# A nanobody against an ABM domain protein

A glutamate projects from a helix of the target, an ABM domain-containing protein from Botryosphaeriaceae, and meets a lysine and an arginine of the starting nanobody. The site around it is mostly helical and rich in charges, with strand and loop residues alongside. Structures and binding effects here are computed rather than measured, and may be mistaken.

Target: MSGVTVIAVITPKAEHKAVALEGFSRLAAEVEKNEPDCTVFRIHETEEGEFVIFQQYKTKAAWEAHQNSEYSKKARASSEAAGGLAKEPSVKVFSSTGTAGFGPR

Starting nanobody: QVQLVESGGGLVQPGGSLRLSCVASGFTSSYDWMNWFRQAPGKEREFVAGVYYSDGTTYYADSVKGRFTVSRDDAKNTVYLQMNSLKPEDTGVYYCKRRDKYTGKSLWGQGTQVTVSS

Predicted starting complex, target first:
């Protein structure tokens, strides 16, 4: 199984939350346009106000190419320039266990 | 194992110039490019300037635009901060910082002191 799932947790400062969501939306548009091997890229929010970016890629190499894209690097640099994060980002990369669990009904 | 070492700080009169360097040593392949922060006594660290990968695009805090220039030398794994027209309010400890692009973790340097005083 060569596909990977990625969860990135980004916690902006409260005053920067709306701007951060706009930035995530622009990033998602770039990914949809330029990265056919990224099969899911969706922004969620916890009840505590953390953004969770759920991603799926056909291969680990596709995810690494995403992380090395200029627009991804710019998005990360822009978040630091704004002084806008309340917590250090967290990124987890993981794979399916194979047959355990089920998909959408 | 990976270290960031700042240098080039010092005492300078208002209107003067300094050039800071940040050298990355050790193992660095997973880190994004570097940003400069500063911290005045009794204040939080604040973003100063940064550069992102490959095309040299830079970001600056409003308080330093037009006076500070960030540049890089990829062969030396070094980022520079050229500081011109220095003001007393630029006084502080200047830090460079990188973020691991795969884990999100930050790596900070030890800082270099900049003092702008008559």
């Amino acid at each position: 199984m060569s596909g990977v799932t990625v969860i990135a947790v980004i916690t902006p400062k409260a005053e920067h939350k709306a701007v951060a969501l706009e930035g995530f939306s622009r990033l998602a548009a770039e990914v949809e346009k330029n990265e056919p091997d990224c099969t899911v890229f969706r922004i969620h929010e916890t009840e505590e106000g953390e953004f969770v970016i759920f991603q799926q890629y056909k291969t680990k190499a596709a995810w690494e190419a995403h992380q090395n894209s200029e627009y991804s690097k710019k998005a990360r640099a822009s978040s630091e320039a704004a002084g806008g994060l309340a917590k250090e980002p967290s990124v987890k990369v993981f794979s399916s266990t194979g047959t355990a669990g089920f998909g959408p009904r | 194992q990976v270290q960031l070492v700042e240098s080039g700080g010092g005492l300078v009169q208002p209107g003067g110039s300094l050039r800071l360097s940040c050298v990355a040593s050790g193992f660095t392949s997973s880190y994004d490019w570097m940003n400069w922060f500063r911290q005045a006594p009794g204040k939080e660290r604040e973003f100063v300037a940064g550069v992102y990968y490959s095309d040299g695009t830079t970001y600056y805090a409003d308080s330093v635009k037009g006076r500070f220039t960030v540049s890089r030398d990829d062969a030396k794994n070094t980022v520079y901060l050229q500081m011109n027209s220095l003001k007393p309010e630029d006084t502080g400890v200047y830090y460079c910082k990188r973020r691991d692009k795969y884990t999100g973790k930050s790596l900070w340097g030890q800082g270099t002191q900049v003092t702008v005083s008559s």

Numbering runs sequentially along each chain, without an antibody scheme. The glutamate is target Glu80. Each round makes one change to the nanobody and is compared with the working design, the best so far.

## Round 1: p.Ser54Arg

Ser54, in CDR2, hydrogen-bonds to target Glu70. Arginine here is computed to be strongly unfavorable. No reliable pose emerges. Although its charge complements Glu70, the long side chain probably lacks room.

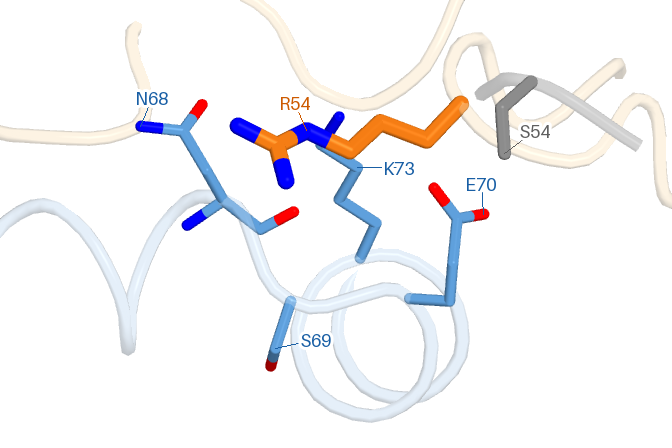
Overlaid on the earlier pose, p.Ser54Arg shows the old side chain in gray, the new in orange, and target Asn68, Ser69, Glu70 and Lys73 in blue. These views use one predicted model apiece and draw its polar contacts as dashes; only those that persist from model to model count as bonds in the text.

## Round 2: p.Thr103Leu

Thr103, in CDR3, grazes target Pro89, Ser90 and Val91. With leucine, predicted affinity decreases sharply. The variant has no dependable placement, and threonine's faint contacts do not explain why.

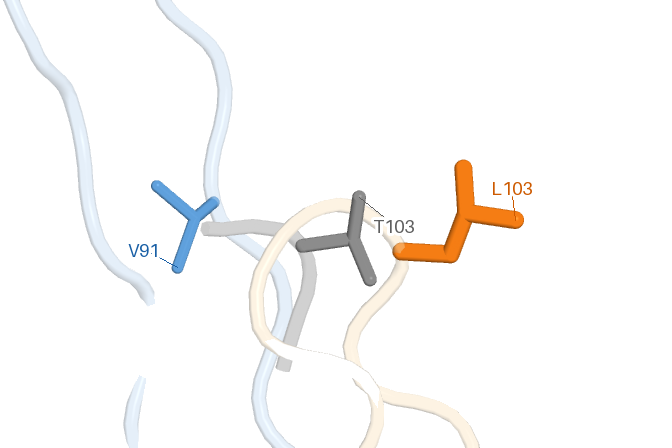
The p.Thr103Leu change is overlaid on the earlier pose beside target Val91.

## Round 3: p.Gly104Met

Gly104, also in CDR3, lies lightly against target Glu88, Pro89 and Val91. The methionine variant outperforms in silico and becomes the working design. Met104 packs against target Arg76, Pro89 and Val91, suggesting that its flexible, nonpolar side chain covers hydrophobic surface that glycine leaves bare.

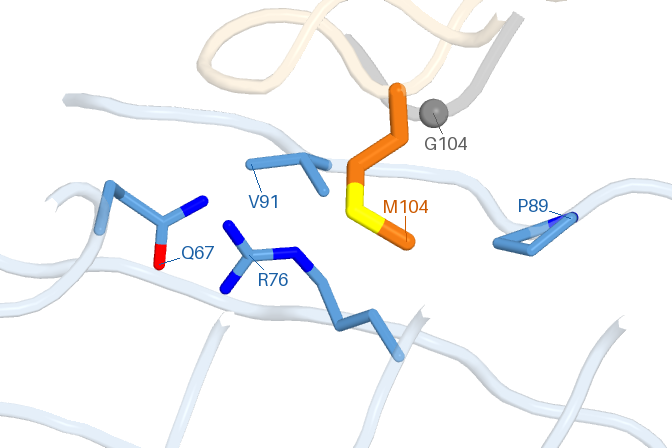
Target Gln67, Arg76, Pro89 and Val91 surround p.Gly104Met.

## Round 4: p.Lys97Arg

Lys97, in CDR3, packs against target Glu80 and forms a salt bridge with it. Arginine is expected to enhance affinity and is carried forward. The bridge persists, perhaps with better geometry, since a guanidinium group can engage both carboxylate oxygens. Shifts elsewhere may contribute: binder Phe47 now touches Glu80, and binder Tyr52 and Ser54 hydrogen-bond to target Lys73, which loses its salt bridge to binder Asp32.

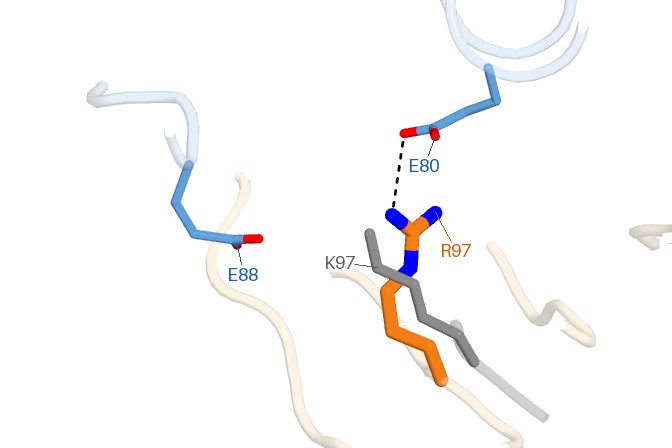
The p.Lys97Arg change appears with target Glu80 and Glu88.

## Round 5: p.Lys101Arg

Lys101, in CDR3, makes a backbone hydrogen bond to target Gln67, and both packs against and hydrogen-bonds to target Asn68. This substitution is predicted to destabilize the complex, so lysine stays. Arginine keeps both hydrogen bonds but loses the packing. Its broader tip may fit less well against these neutral amides.

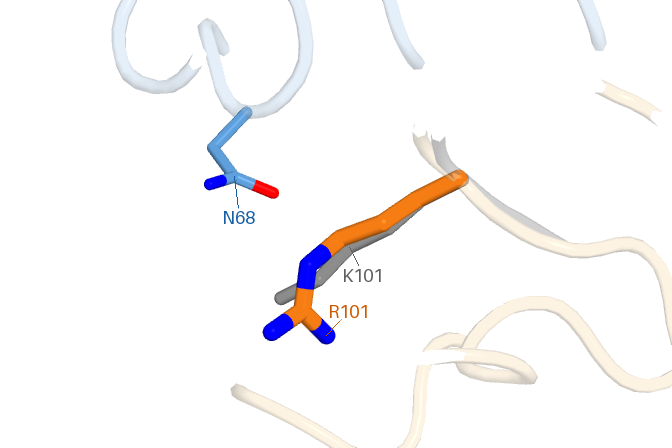
Target Asn68 is drawn beside p.Lys101Arg.

## Round 6: p.Arg99Tyr

Arg99, in CDR3, forms salt bridges with target Glu80 and Glu88 and rests on Pro89. The tyrosine variant underperforms by a wide margin in silico. The ring packs against target Arg76, but both bridges vanish, and binder Tyr102 loses contact with target Trp63 and Gln67. A neutral ring apparently cannot replace a positive charge between two carboxylates.

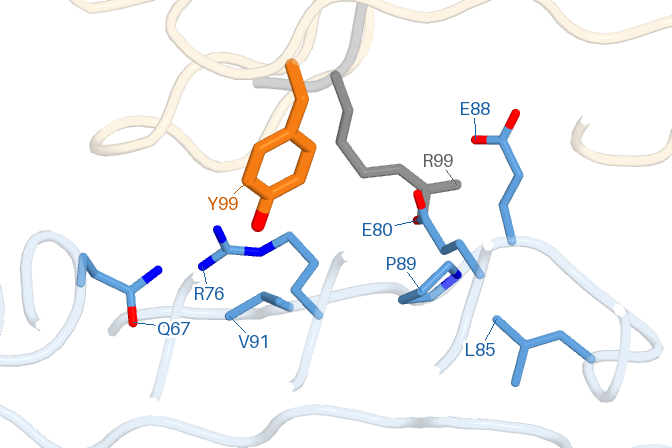
The p.Arg99Tyr change is shown among target Gln67, Arg76, Glu80, Glu88, Pro89 and Val91.

## Round 7: p.Asp32Trp

Asp32, in CDR1, begins the run paired with target Arg76 but by now only brushes Lys73. Predicted affinity increases with tryptophan, which joins the working design. Trp32 packs against target Gln67 and Arg76 and hydrogen-bonds to Asn68. An indole plausibly suits this spot by offering a broad face to long polar side chains, along with a hydrogen-bond donor. Binder Trp33 also gains packing on target Arg76 and Glu80, while binder Ser54 switches from target Lys73 to Asn68.

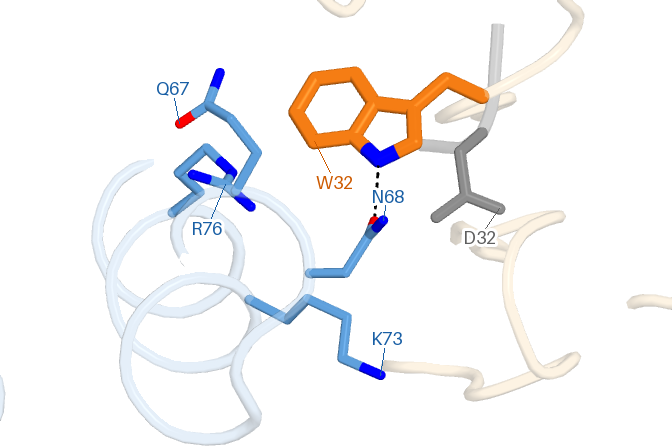
Target Gln67, Asn68, Lys73 and Arg76 frame p.Asp32Trp.

## Round 8: p.Trp33Phe

Trp33, in CDR1, lies against target Arg76, Ala77 and Glu80. Phenylalanine is expected to reduce affinity greatly. No convincing pose is found, possibly because a single ring cannot span this stretch of helix as the indole does.

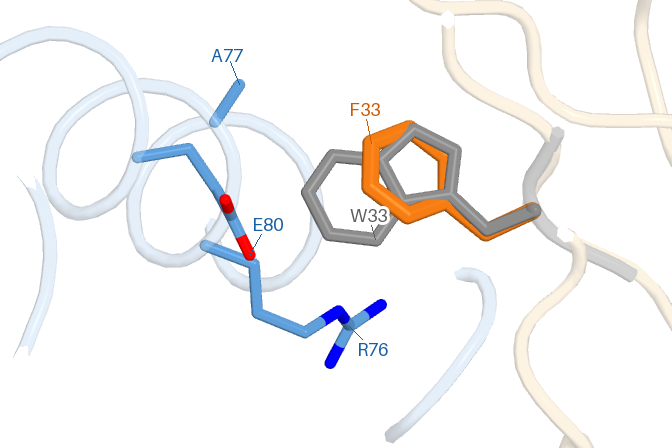
The p.Trp33Phe change is drawn with target Arg76, Ala77 and Glu80.

## Round 9: p.Ser106Ala

Ser106, in CDR3, makes two hydrogen bonds with target Glu88, one involving backbone. Alanine leaves predicted affinity essentially unchanged, and serine is retained. Ala106 hardly reaches Glu88, while binder Tyr52 and Met104 gain packing on target Arg76. The lost bonds may be worth little in competition with water, or the new packing may offset them.

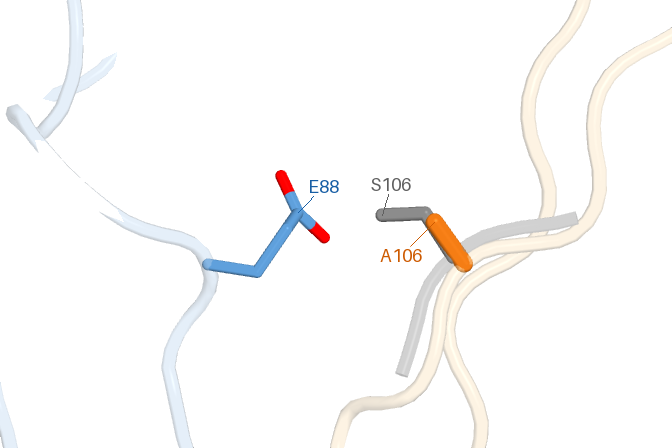
Target Glu88 is shown next to p.Ser106Ala.

## Round 10: p.Ser54Leu

Ser54 now packs against and hydrogen-bonds to target Asn68. Leucine is predicted to destabilize the complex severely. As with arginine, no trustworthy pose results. Both replacements are larger and lack the hydroxyl, which suggests a tight space suited to a small polar residue.

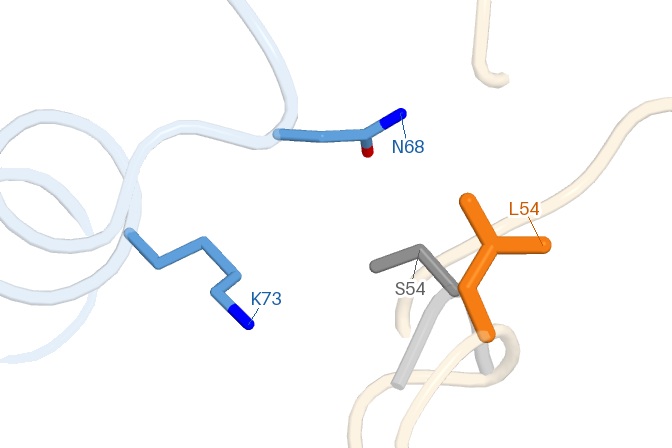
The p.Ser54Leu change appears with target Asn68 and Lys73.

## Round 11: p.Met104Gly

Met104 packs against target Pro89 and Val91. Restoring glycine is computed to be highly unfavorable. Only glancing contacts remain at this position, and binder Trp32 loses its hydrogen bond to target Asn68. A new backbone hydrogen bond between binder Thr103 and target Val91 evidently does not make up for the missing nonpolar cover.

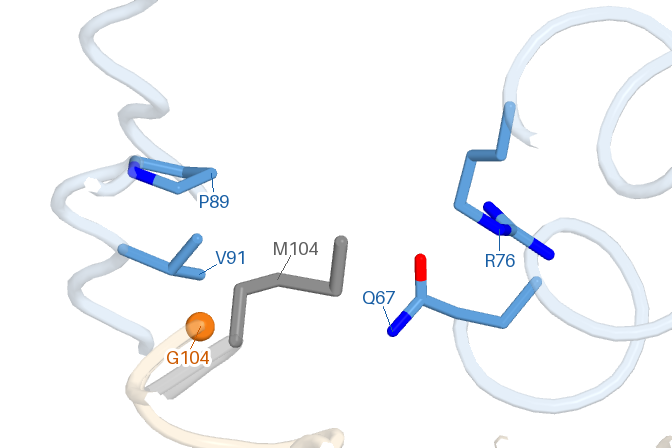
Target Gln67, Arg76, Pro89 and Val91 are drawn around p.Met104Gly.

## Round 12: p.Met104Lys

Met104 again starts on target Pro89 and Val91. Predicted affinity decreases steeply with lysine, and the binding pose becomes uncertain. Lysine has similar reach but would bring a positive charge to a nonpolar patch near target Arg76. Taken with glycine, this points to a need for both bulk and hydrophobicity.

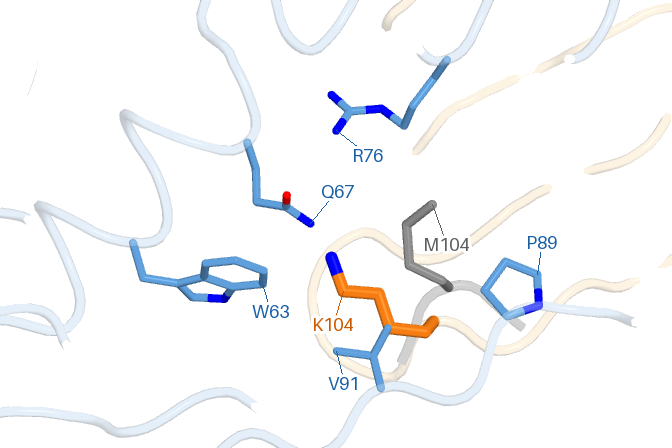
The p.Met104Lys change is overlaid on the earlier pose with target Trp63, Gln67, Arg76, Pro89 and Val91.

## Round 13: p.Tyr102Arg

Tyr102, in CDR3, packs against target Lys60, Trp63 and Glu64 and hydrogen-bonds to Glu64. The arginine variant underperforms badly in silico. It yields no well-defined complex. Arginine could pair with Glu64, but it probably fits Trp63 less well than a ring does and may repel Lys60.

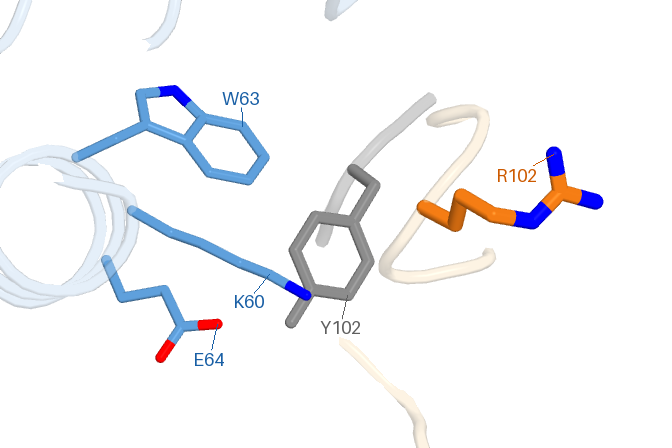
Target Lys60, Trp63 and Glu64 accompany p.Tyr102Arg.

## Round 14: p.Tyr52Trp

Tyr52, in CDR2, packs against target Lys73 and hydrogen-bonds to Arg76. Tryptophan is expected to reduce affinity substantially. It packs against both residues but gives up the hydrogen bond, and binder Trp32 loses its hold on target Gln67 and Asn68. The larger ring may push its neighbors out of place.

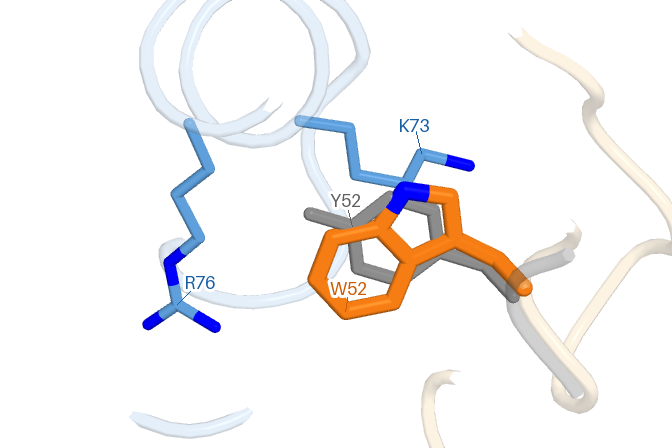
The p.Tyr52Trp change is shown with target Lys73 and Arg76.

## Round 15: p.Trp32Ser

Trp32 covers target Gln67 and Arg76 and hydrogen-bonds to Asn68. Serine is computed to be very unfavorable. It makes no lasting target contact, and binder Ser54, Lys101 and Tyr102 each lose some packing. Like aspartate, it seems too short to fill this space.

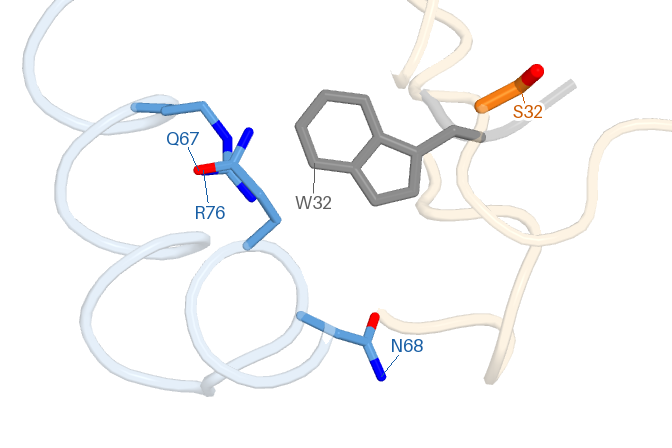
Target Gln67, Asn68 and Arg76 are drawn beside p.Trp32Ser.

## Round 16: p.Tyr102Ile

Tyr102 spans target Lys60, Trp63 and Glu64. Isoleucine is predicted to destabilize the complex markedly. It touches only Trp63 and cannot hydrogen-bond to Glu64. Since neither arginine nor isoleucine substitutes well, the position likely needs tyrosine's combination of ring and hydroxyl.

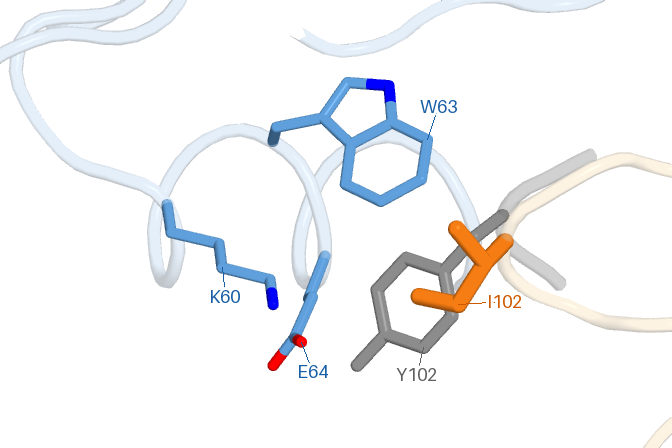
The p.Tyr102Ile change appears with target Lys60, Trp63 and Glu64.

## The resulting design

The best design is p.Asp32Trp/p.Lys97Arg/p.Gly104Met. It far outperforms the starting nanobody in silico, and its interface is predicted with confidence.

Final nanobody: QVQLVESGGGLVQPGGSLRLSCVASGFTSSYWWMNWFRQAPGKEREFVAGVYYSDGTTYYADSVKGRFTVSRDDAKNTVYLQMNSLKPEDTGVYYCRRRDKYTMKSLWGQGTQVTVSS

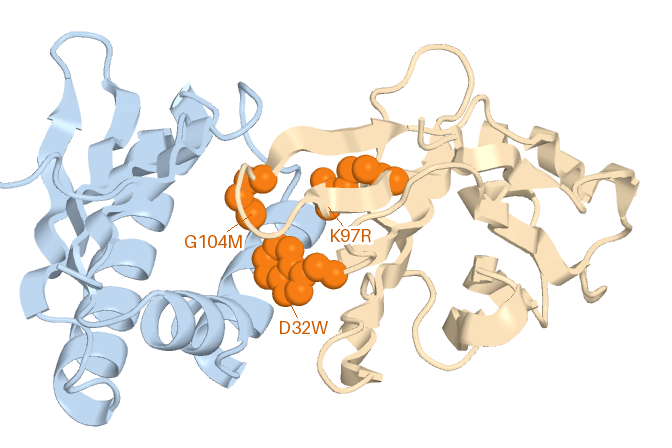
The final complex shows the target in pale blue, the binder in pale orange, and side chains that differ from the start as orange spheres.

## What the target asks of a binder

The predictions favor positive charge at target Glu80, supplied by binder Arg97 and Arg99, with broad aromatic cover along the helices. Binder Trp32 lies over target Gln67 and Arg76, Trp33 over Arg76, Ala77 and Glu80, and Tyr102 over Lys60, Trp63 and Glu64. Target Pro89 and Val91 call for a long nonpolar side chain, such as methionine at binder position 104.

Elsewhere in the binder, the predictions favor a small polar residue at 54, tyrosine over tryptophan at 52, threonine over leucine at 103 and lysine over arginine at 101, while 106 tolerates alanine. They argue against shrinking the aromatics at 32, 33 and 102, enlarging 54, removing the charge at 99, or leaving 104 empty or positively charged.